# Mutating a nanobody against a response regulator receiver protein

The target was a response regulator receiver protein from Geobacteraceae, possibly a single domain of it.

Target sequence: MRSLIVDDDDIGRLMLATFLEDFGPCDQAENGQQALDLIDAATAEGNSYNLICLDIVMPVMDGTTTLRGIRERDQKQGGRTKVFMISACSSPEDIQDAFFEGDCDDYVVKPFQREAVSQMLQRHKLI

Starting nanobody (VHH) sequence: QVQLQESGGGLVQAGGSLRLSCAASGTSIIDFTVGWYRQAPGKERELVAGIFSTGATAYADSVKSRFTISRDNAKNTVYLQMNSLKPEDTAVYYCAAVNLAGDRTLYWGQGTQVTVSS

The predicted pose of the binder on its target:
Amino acid sequence: MRSLIVDDDDIGRLMLATFLEDFGPCDQAENGQQALDLIDAATAEGNSYNLICLDIVMPVMDGTTTLRGIRERDQKQGGRTKVFMISACSSPEDIQDAFFEGDCDDYVVKPFQREAVSQMLQRHKLI
Amino acid sequence: QVQLQESGGGLVQAGGSLRLSCAASGTSIIDFTVGWYRQAPGKERELVAGIFSTGATAYADSVKSRFTISRDNAKNTVYLQMNSLKPEDTAVYYCAAVNLAGDRTLYWGQGTQVTVSS
Repeated sequence: MRSLIVDDDDIGRLMLATFLEDFGPCDQAENGQQALDLIDAATAEGNSYNLICLDIVMPVMDGTTTLRGIRERDQKQGGRTKVFMISACSSPEDIQDAFFEGDCDDYVVKPFQREAVSQMLQRHKLI
Repeated sequence: QVQLQESGGGLVQAGGSLRLSCAASGTSIIDFTVGWYRQAPGKERELVAGIFSTGATAYADSVKSRFTISRDNAKNTVYLQMNSLKPEDTAVYYCAAVNLAGDRTLYWGQGTQVTVSS
């Protein structure tokens, strides 16, 4: 598994990276533009990310705009990258979006727990 | 075939409590994100509470601290404990479920009526 974490929160990003590194290389970005640049570079190398964990609220380019950019790339390549949105707390909007929006694949909810993250990876057949 | 069946609705006086149940059949609910919605007469259906497969929960502001969603995966059931009920909580309550790691089909229950008298 090759993963990318996109989050401007340094502590949360490093903690989640520690969990994901058990399962393969994990790159990090602090905003959506850095993320899209890394995604394009990985694709050009023939080693695309299997998982992107994407924070909703970020400077420069937010999570919603970044997700759209990811899905546009997926459409051109004929695939669907696994994208988990990072939520600081469970909000009714996150549940509502899970039921009806369908653009992301799941949610990683803070505070991060190693066992919960591992179970999500297994459910999505990433490990 | 996946089916959701709500139960536990009824008539209750203001300040009272009810516990709604959403029992799933045809699949294990363990991997599902589950929500409770409600619809009052003349109003749009609104999300009341939800629980992710991880166990993380979310609540609408109007019910926060009064309602508690929980899951019992061994019984294949999700609960909504409703305390300190108010007349404005009167509605048909629906259970909804989706497996985000699966085919993402959205399943709905048939609904259970909750009536809170003043």

Residues are numbered sequentially along each chain, not by an antibody scheme. All structures and outcomes here were computed, and none was checked by experiment.

The site centered on a target helix bearing the hydrophobic I95, A98, F99 and F100. It extended across a strand carrying D106, Y107 and V109 to R123 and H124 in another helix. The nanobody's framework residues Y37, L47 and W108 lay against the hydrophobic helix, while CDR2 and CDR3 touched both that helix and the strand. In CDR1, D31 formed a salt bridge with target R123.

Each mutant was built from and compared with the reference, meaning the best design up to that point.

## A101G

A101G, in CDR3, ranked lower than the starting design and was dropped. The alanine had rested against target R123 and H124, whereas the glycine mutant could not be placed with confidence. Removing the methyl group may have cost that packing and made the loop more flexible.

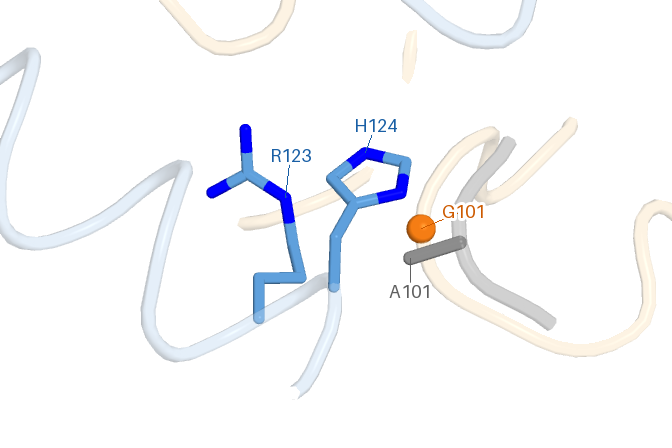
A101G beside target R123 and H124, with the old side chain in gray, the new residue in orange and target residues in blue. These views use one predicted model apiece and draw its polar contacts as dashes; only those that persist from model to model count as bonds in the text.

## T33L

The predicted effect of T33L, in CDR1, was positive, and this mutant became the reference. Threonine had only grazed target I95 and F99, but leucine packed against both and against A98. A longer, nonpolar side chain probably suited this hydrophobic face better. Nearby, binder A58 gained contact with target I95, while binder F52 lost target D94 and V109.

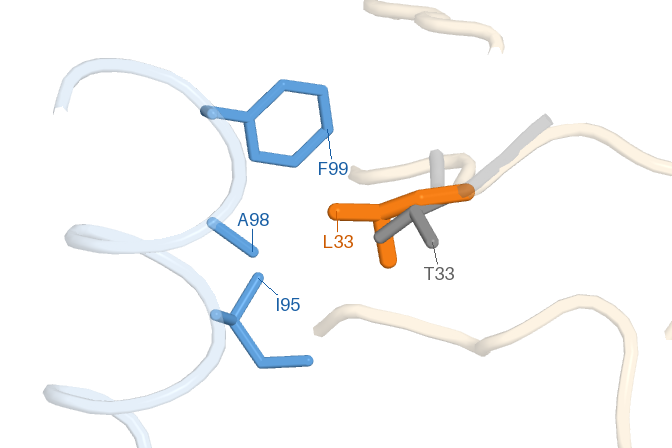
T33L with target I95, A98 and F99.

## L106F

L106F, in CDR3, was computed to be strongly unfavorable, so leucine stayed. It had packed against target F99 and F100, and no reliable binding pose emerged with phenylalanine. Aromatic rings can pair well, but this one may have been too large and rigid for the space.

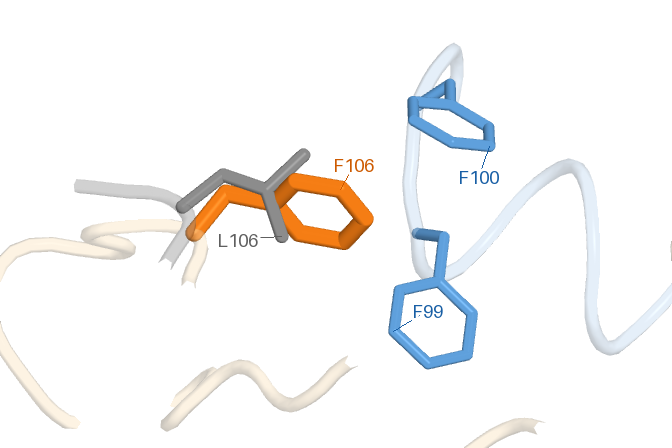
L106F next to target F99 and F100.

## L100I

With L100I, in CDR3, the design ranked lower, and the reference was unchanged. Leucine had touched target A98 and D106. Isoleucine kept only D106, although binder R104 picked up a contact with target G102. Moving the branch closer to the backbone may have hindered the reach toward the helix.

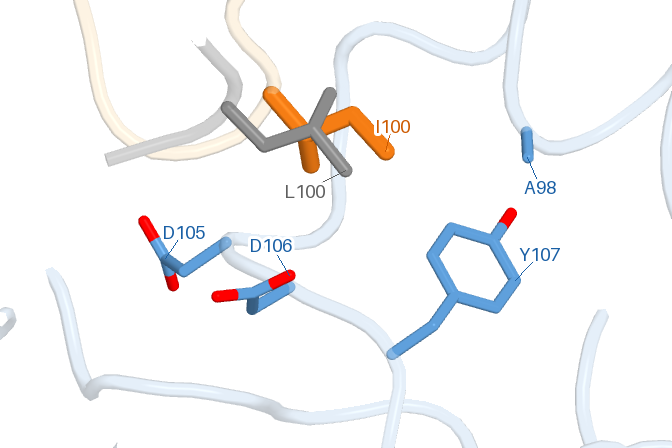
L100I among target A98, D105, D106 and Y107.

## L100V

L100V had a negative predicted effect and was also set aside. Like isoleucine, the shorter valine held on to target D106 and lost A98. Both residues branch at the beta carbon, which suggested that this position preferred a side chain carrying its bulk farther out.

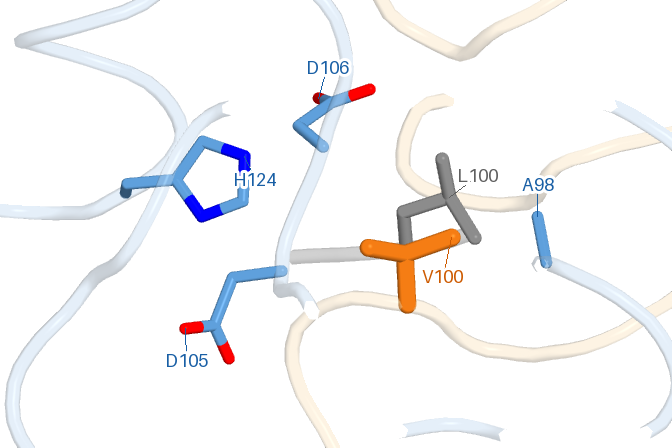
L100V with target A98, D105, D106 and H124.

## R104F

R104F, in CDR3, ranked far lower and was not kept. Despite lying near the positive charge of target R80, the arginine had hydrogen-bonded to the backbone of target C104 and D105. The mutant's placement was uncertain. A phenyl ring cannot donate such bonds, and their loss plausibly outweighed any relief from charge repulsion.

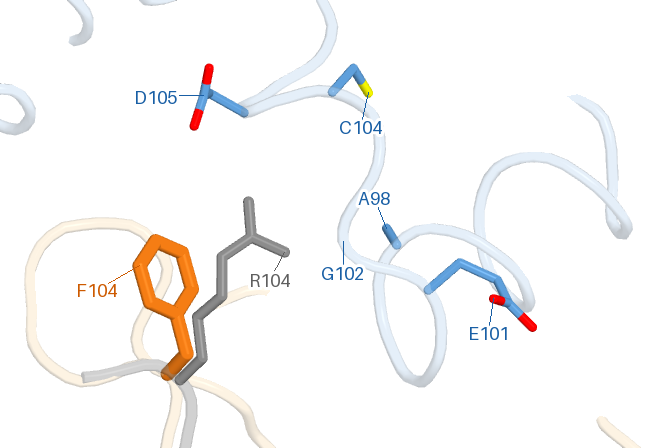
R104F laid onto the earlier design's pose, with target A98, E101, G102, C104 and D105.

## T54S/L100R

The double mutant T54S/L100R was computed to be favorable and became the reference, with T33L retained. In CDR2, T54 had packed against target M120, whereas serine merely brushed target A116. In CDR3, arginine kept leucine's contact with target D106, packed against Y107 and hydrogen-bonded to the backbone of target A98, E101 and C104. Its long chain and guanidinium tip are well suited to reaching backbone carbonyls.

Elsewhere, binder F52 and A56 gained target C89, and F52 regained target V109. Binder Y37 and W108 lost target F100, and binder A58 lost target S90. This comparison alone could not divide the credit between the mutations.

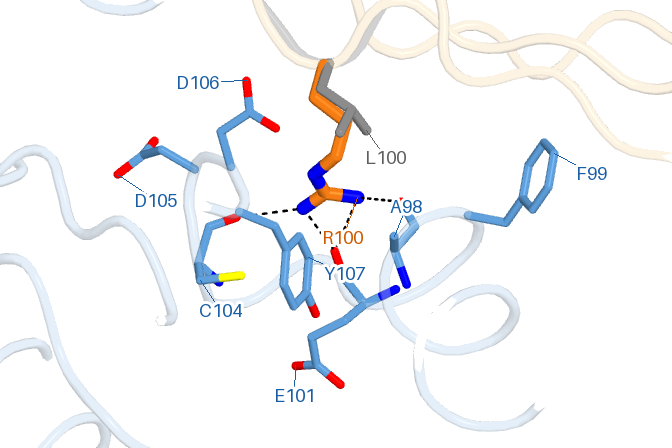
L100R with target A98, F99, E101, C104, D105, D106 and Y107.

## A58N

For A58N, in CDR2, the predicted effect was strongly negative, and alanine was retained. Its methyl group had sat against target C89 and I95, while asparagine yielded no dependable model of the complex. A larger, polar amide probably fitted poorly in this close, nonpolar contact.

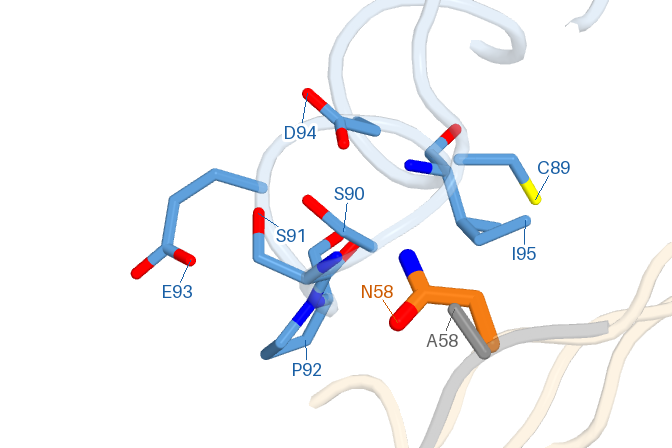
A58N superimposed on the earlier design's pose, with target residues C89 through I95.

## L106I

L106I ranked higher and was carried forward in the new reference. Isoleucine packed against target F99 and F100 just as leucine had, so the contacts did not explain the gain. Taken with L106F, the result suggested a shape-sensitive position that preferred a medium-sized aliphatic side chain to a ring.

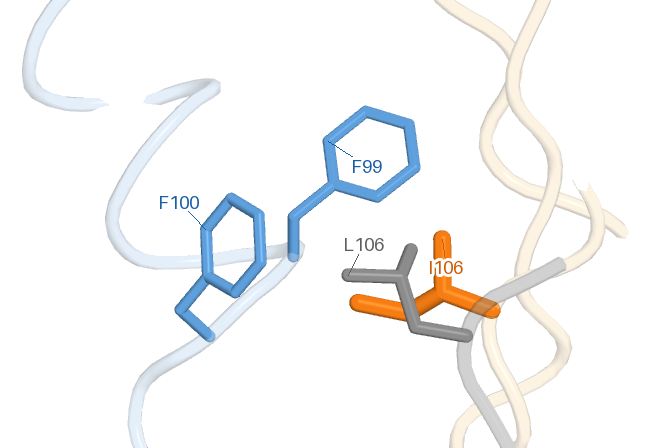
L106I beside target F99 and F100.

## R100L

The reversion R100L was computed to be unfavorable, so arginine remained. Leucine touched target A98 and D106 but gave up the backbone hydrogen bonds to A98, E101 and C104. Binder F52 and A56 also lost target C89, and binder R104 lost a bond to the backbone of target G102.

Binder Y37, F52 and S53 gained contacts with target F100, Y107 and R123, respectively, without making up the difference. Because S54 stayed in place, this mutant isolated a predicted benefit of arginine over leucine. The separate effect of T54S remained unknown.

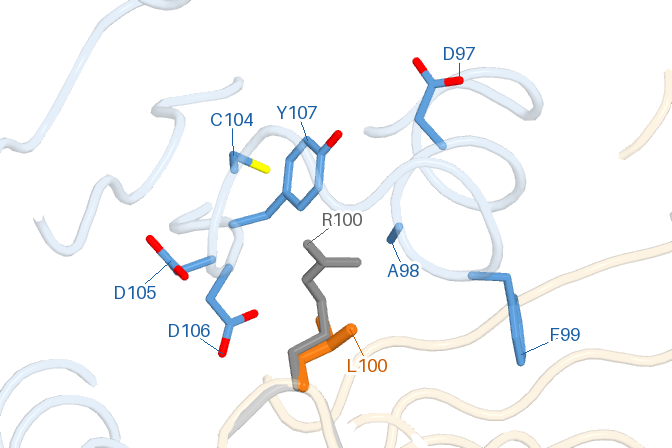
R100L with target D97, A98, F99 and C104 through Y107.

## I51T

I51T, in CDR2, left the ranking essentially unchanged and was not adopted. Isoleucine had made no lasting contact with the target, and threonine only skimmed target I95. The position appeared to contribute little to the interface with either residue.

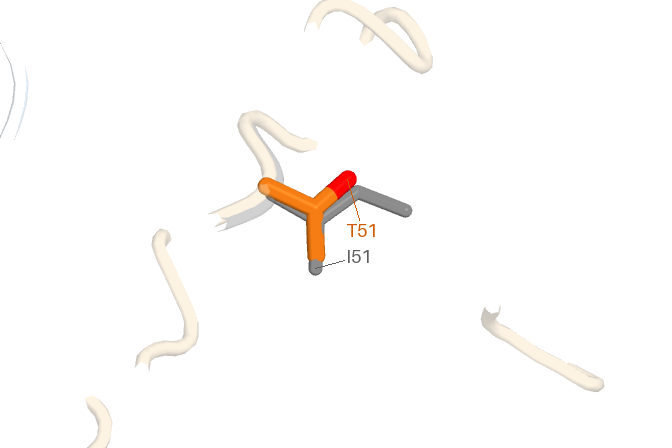
I51T, with no target residue close enough to be drawn.

## T105K

T105K, in CDR3, was computed to be about neutral, and the reference stood. Neither threonine nor lysine engaged the target consistently, although the flanking binder residues R104 and I106 did. The added charge presumably found no partner.

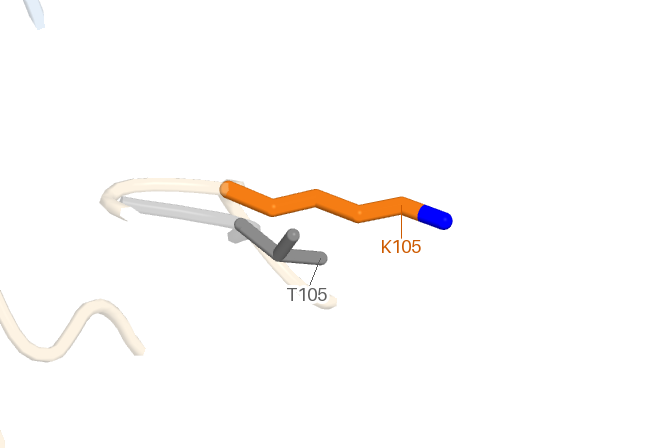
T105K, with no target residue near enough to show.

## G50N

G50N, in CDR2, ranked much lower and was discarded. Glycine had made only glancing contact with target I95, and the mutant could not be posed reliably. There may have been no room for asparagine, so a faint contact need not mean that a position is free to change.

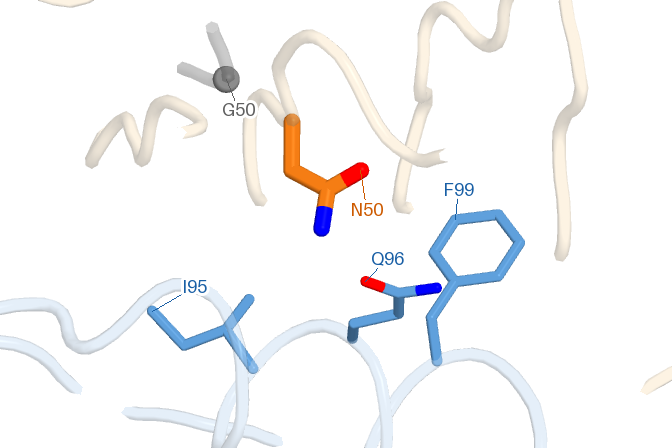
G50N near target I95, Q96 and F99.

## A56Y

A56Y, also in CDR2, had a large negative predicted effect and was rejected. Alanine had lain against target C89, but with tyrosine the arrangement of the complex became uncertain. As at binder positions 50 and 58, crowding by a larger side chain was a likely cause.

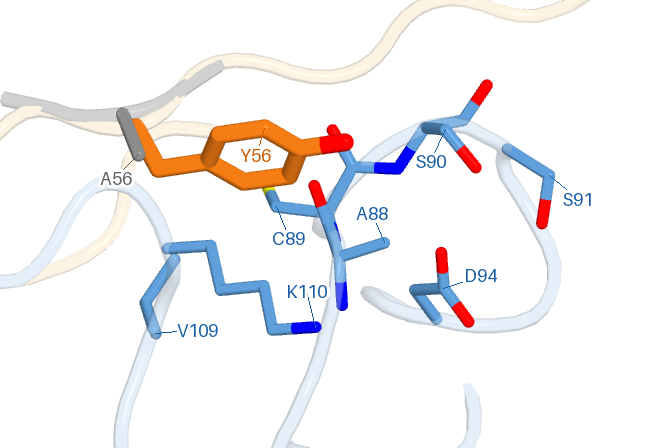
A56Y laid onto the earlier design's pose, with target A88 through S91, D94, V109 and K110.

## Y59W

Y59W, in CDR2, ranked about level with the reference and was not carried forward. Tyrosine and tryptophan each made only marginal contact with target P92. At this edge of the site, the larger ring apparently neither added packing nor got in the way.

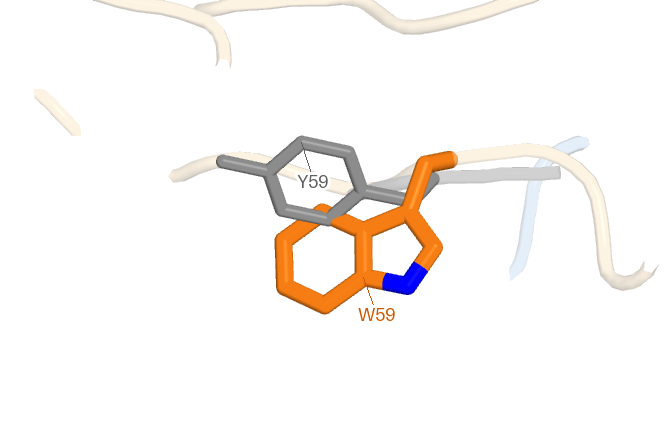
Y59W, with no target residue within drawing range.

## The final design: T33L/T54S/L100R/L106I

The best design overall ranked far higher than the starting nanobody, and its interface was predicted with confidence.

Final sequence: QVQLQESGGGLVQAGGSLRLSCAASGTSIIDFLVGWYRQAPGKERELVAGIFSSGATAYADSVKSRFTISRDNAKNTVYLQMNSLKPEDTAVYYCAAVNRAGDRTIYWGQGTQVTVSS

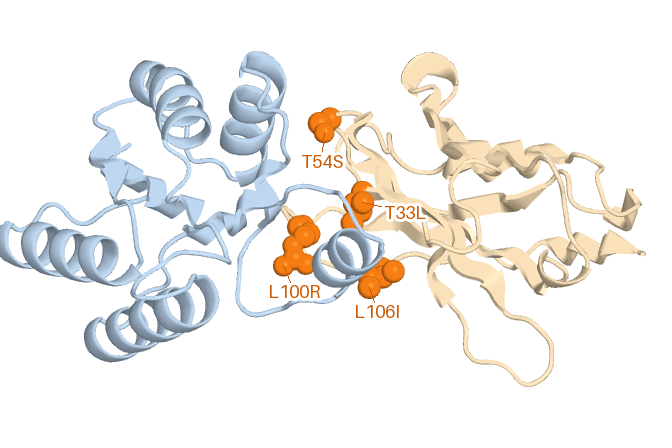
The whole final complex, with the target in pale blue, the binder in pale orange and side chains that differ from the start as orange spheres.

## What this target wants from a binder

The predictions favored nonpolar cover for the target helix at I95, A98, F99 and F100. On the binder, that meant leucine at 33 and isoleucine at 106, supported by Y37, L47, F52, A96 and V98, which were never varied.

Beyond the end of that helix, they favored long hydrogen-bond donors. In the final model, binder R100 bonded to the backbone of target A98, E101 and C104. Binder R104 bonded to the backbone of target G102 and C104 and formed a salt bridge with D105. Target R123 was met by the binder's acidic D31 and by A101, where alanine was preferred to glycine.

The predictions also favored keeping binder G50, A56 and A58 small where CDR2 approached target C89 and I95, while the mutations tried at binder positions 51, 59 and 105 made little difference. They argued against enlarging those small residues, against leucine or beta-branched residues at binder position 100, and against phenylalanine at 104 or 106.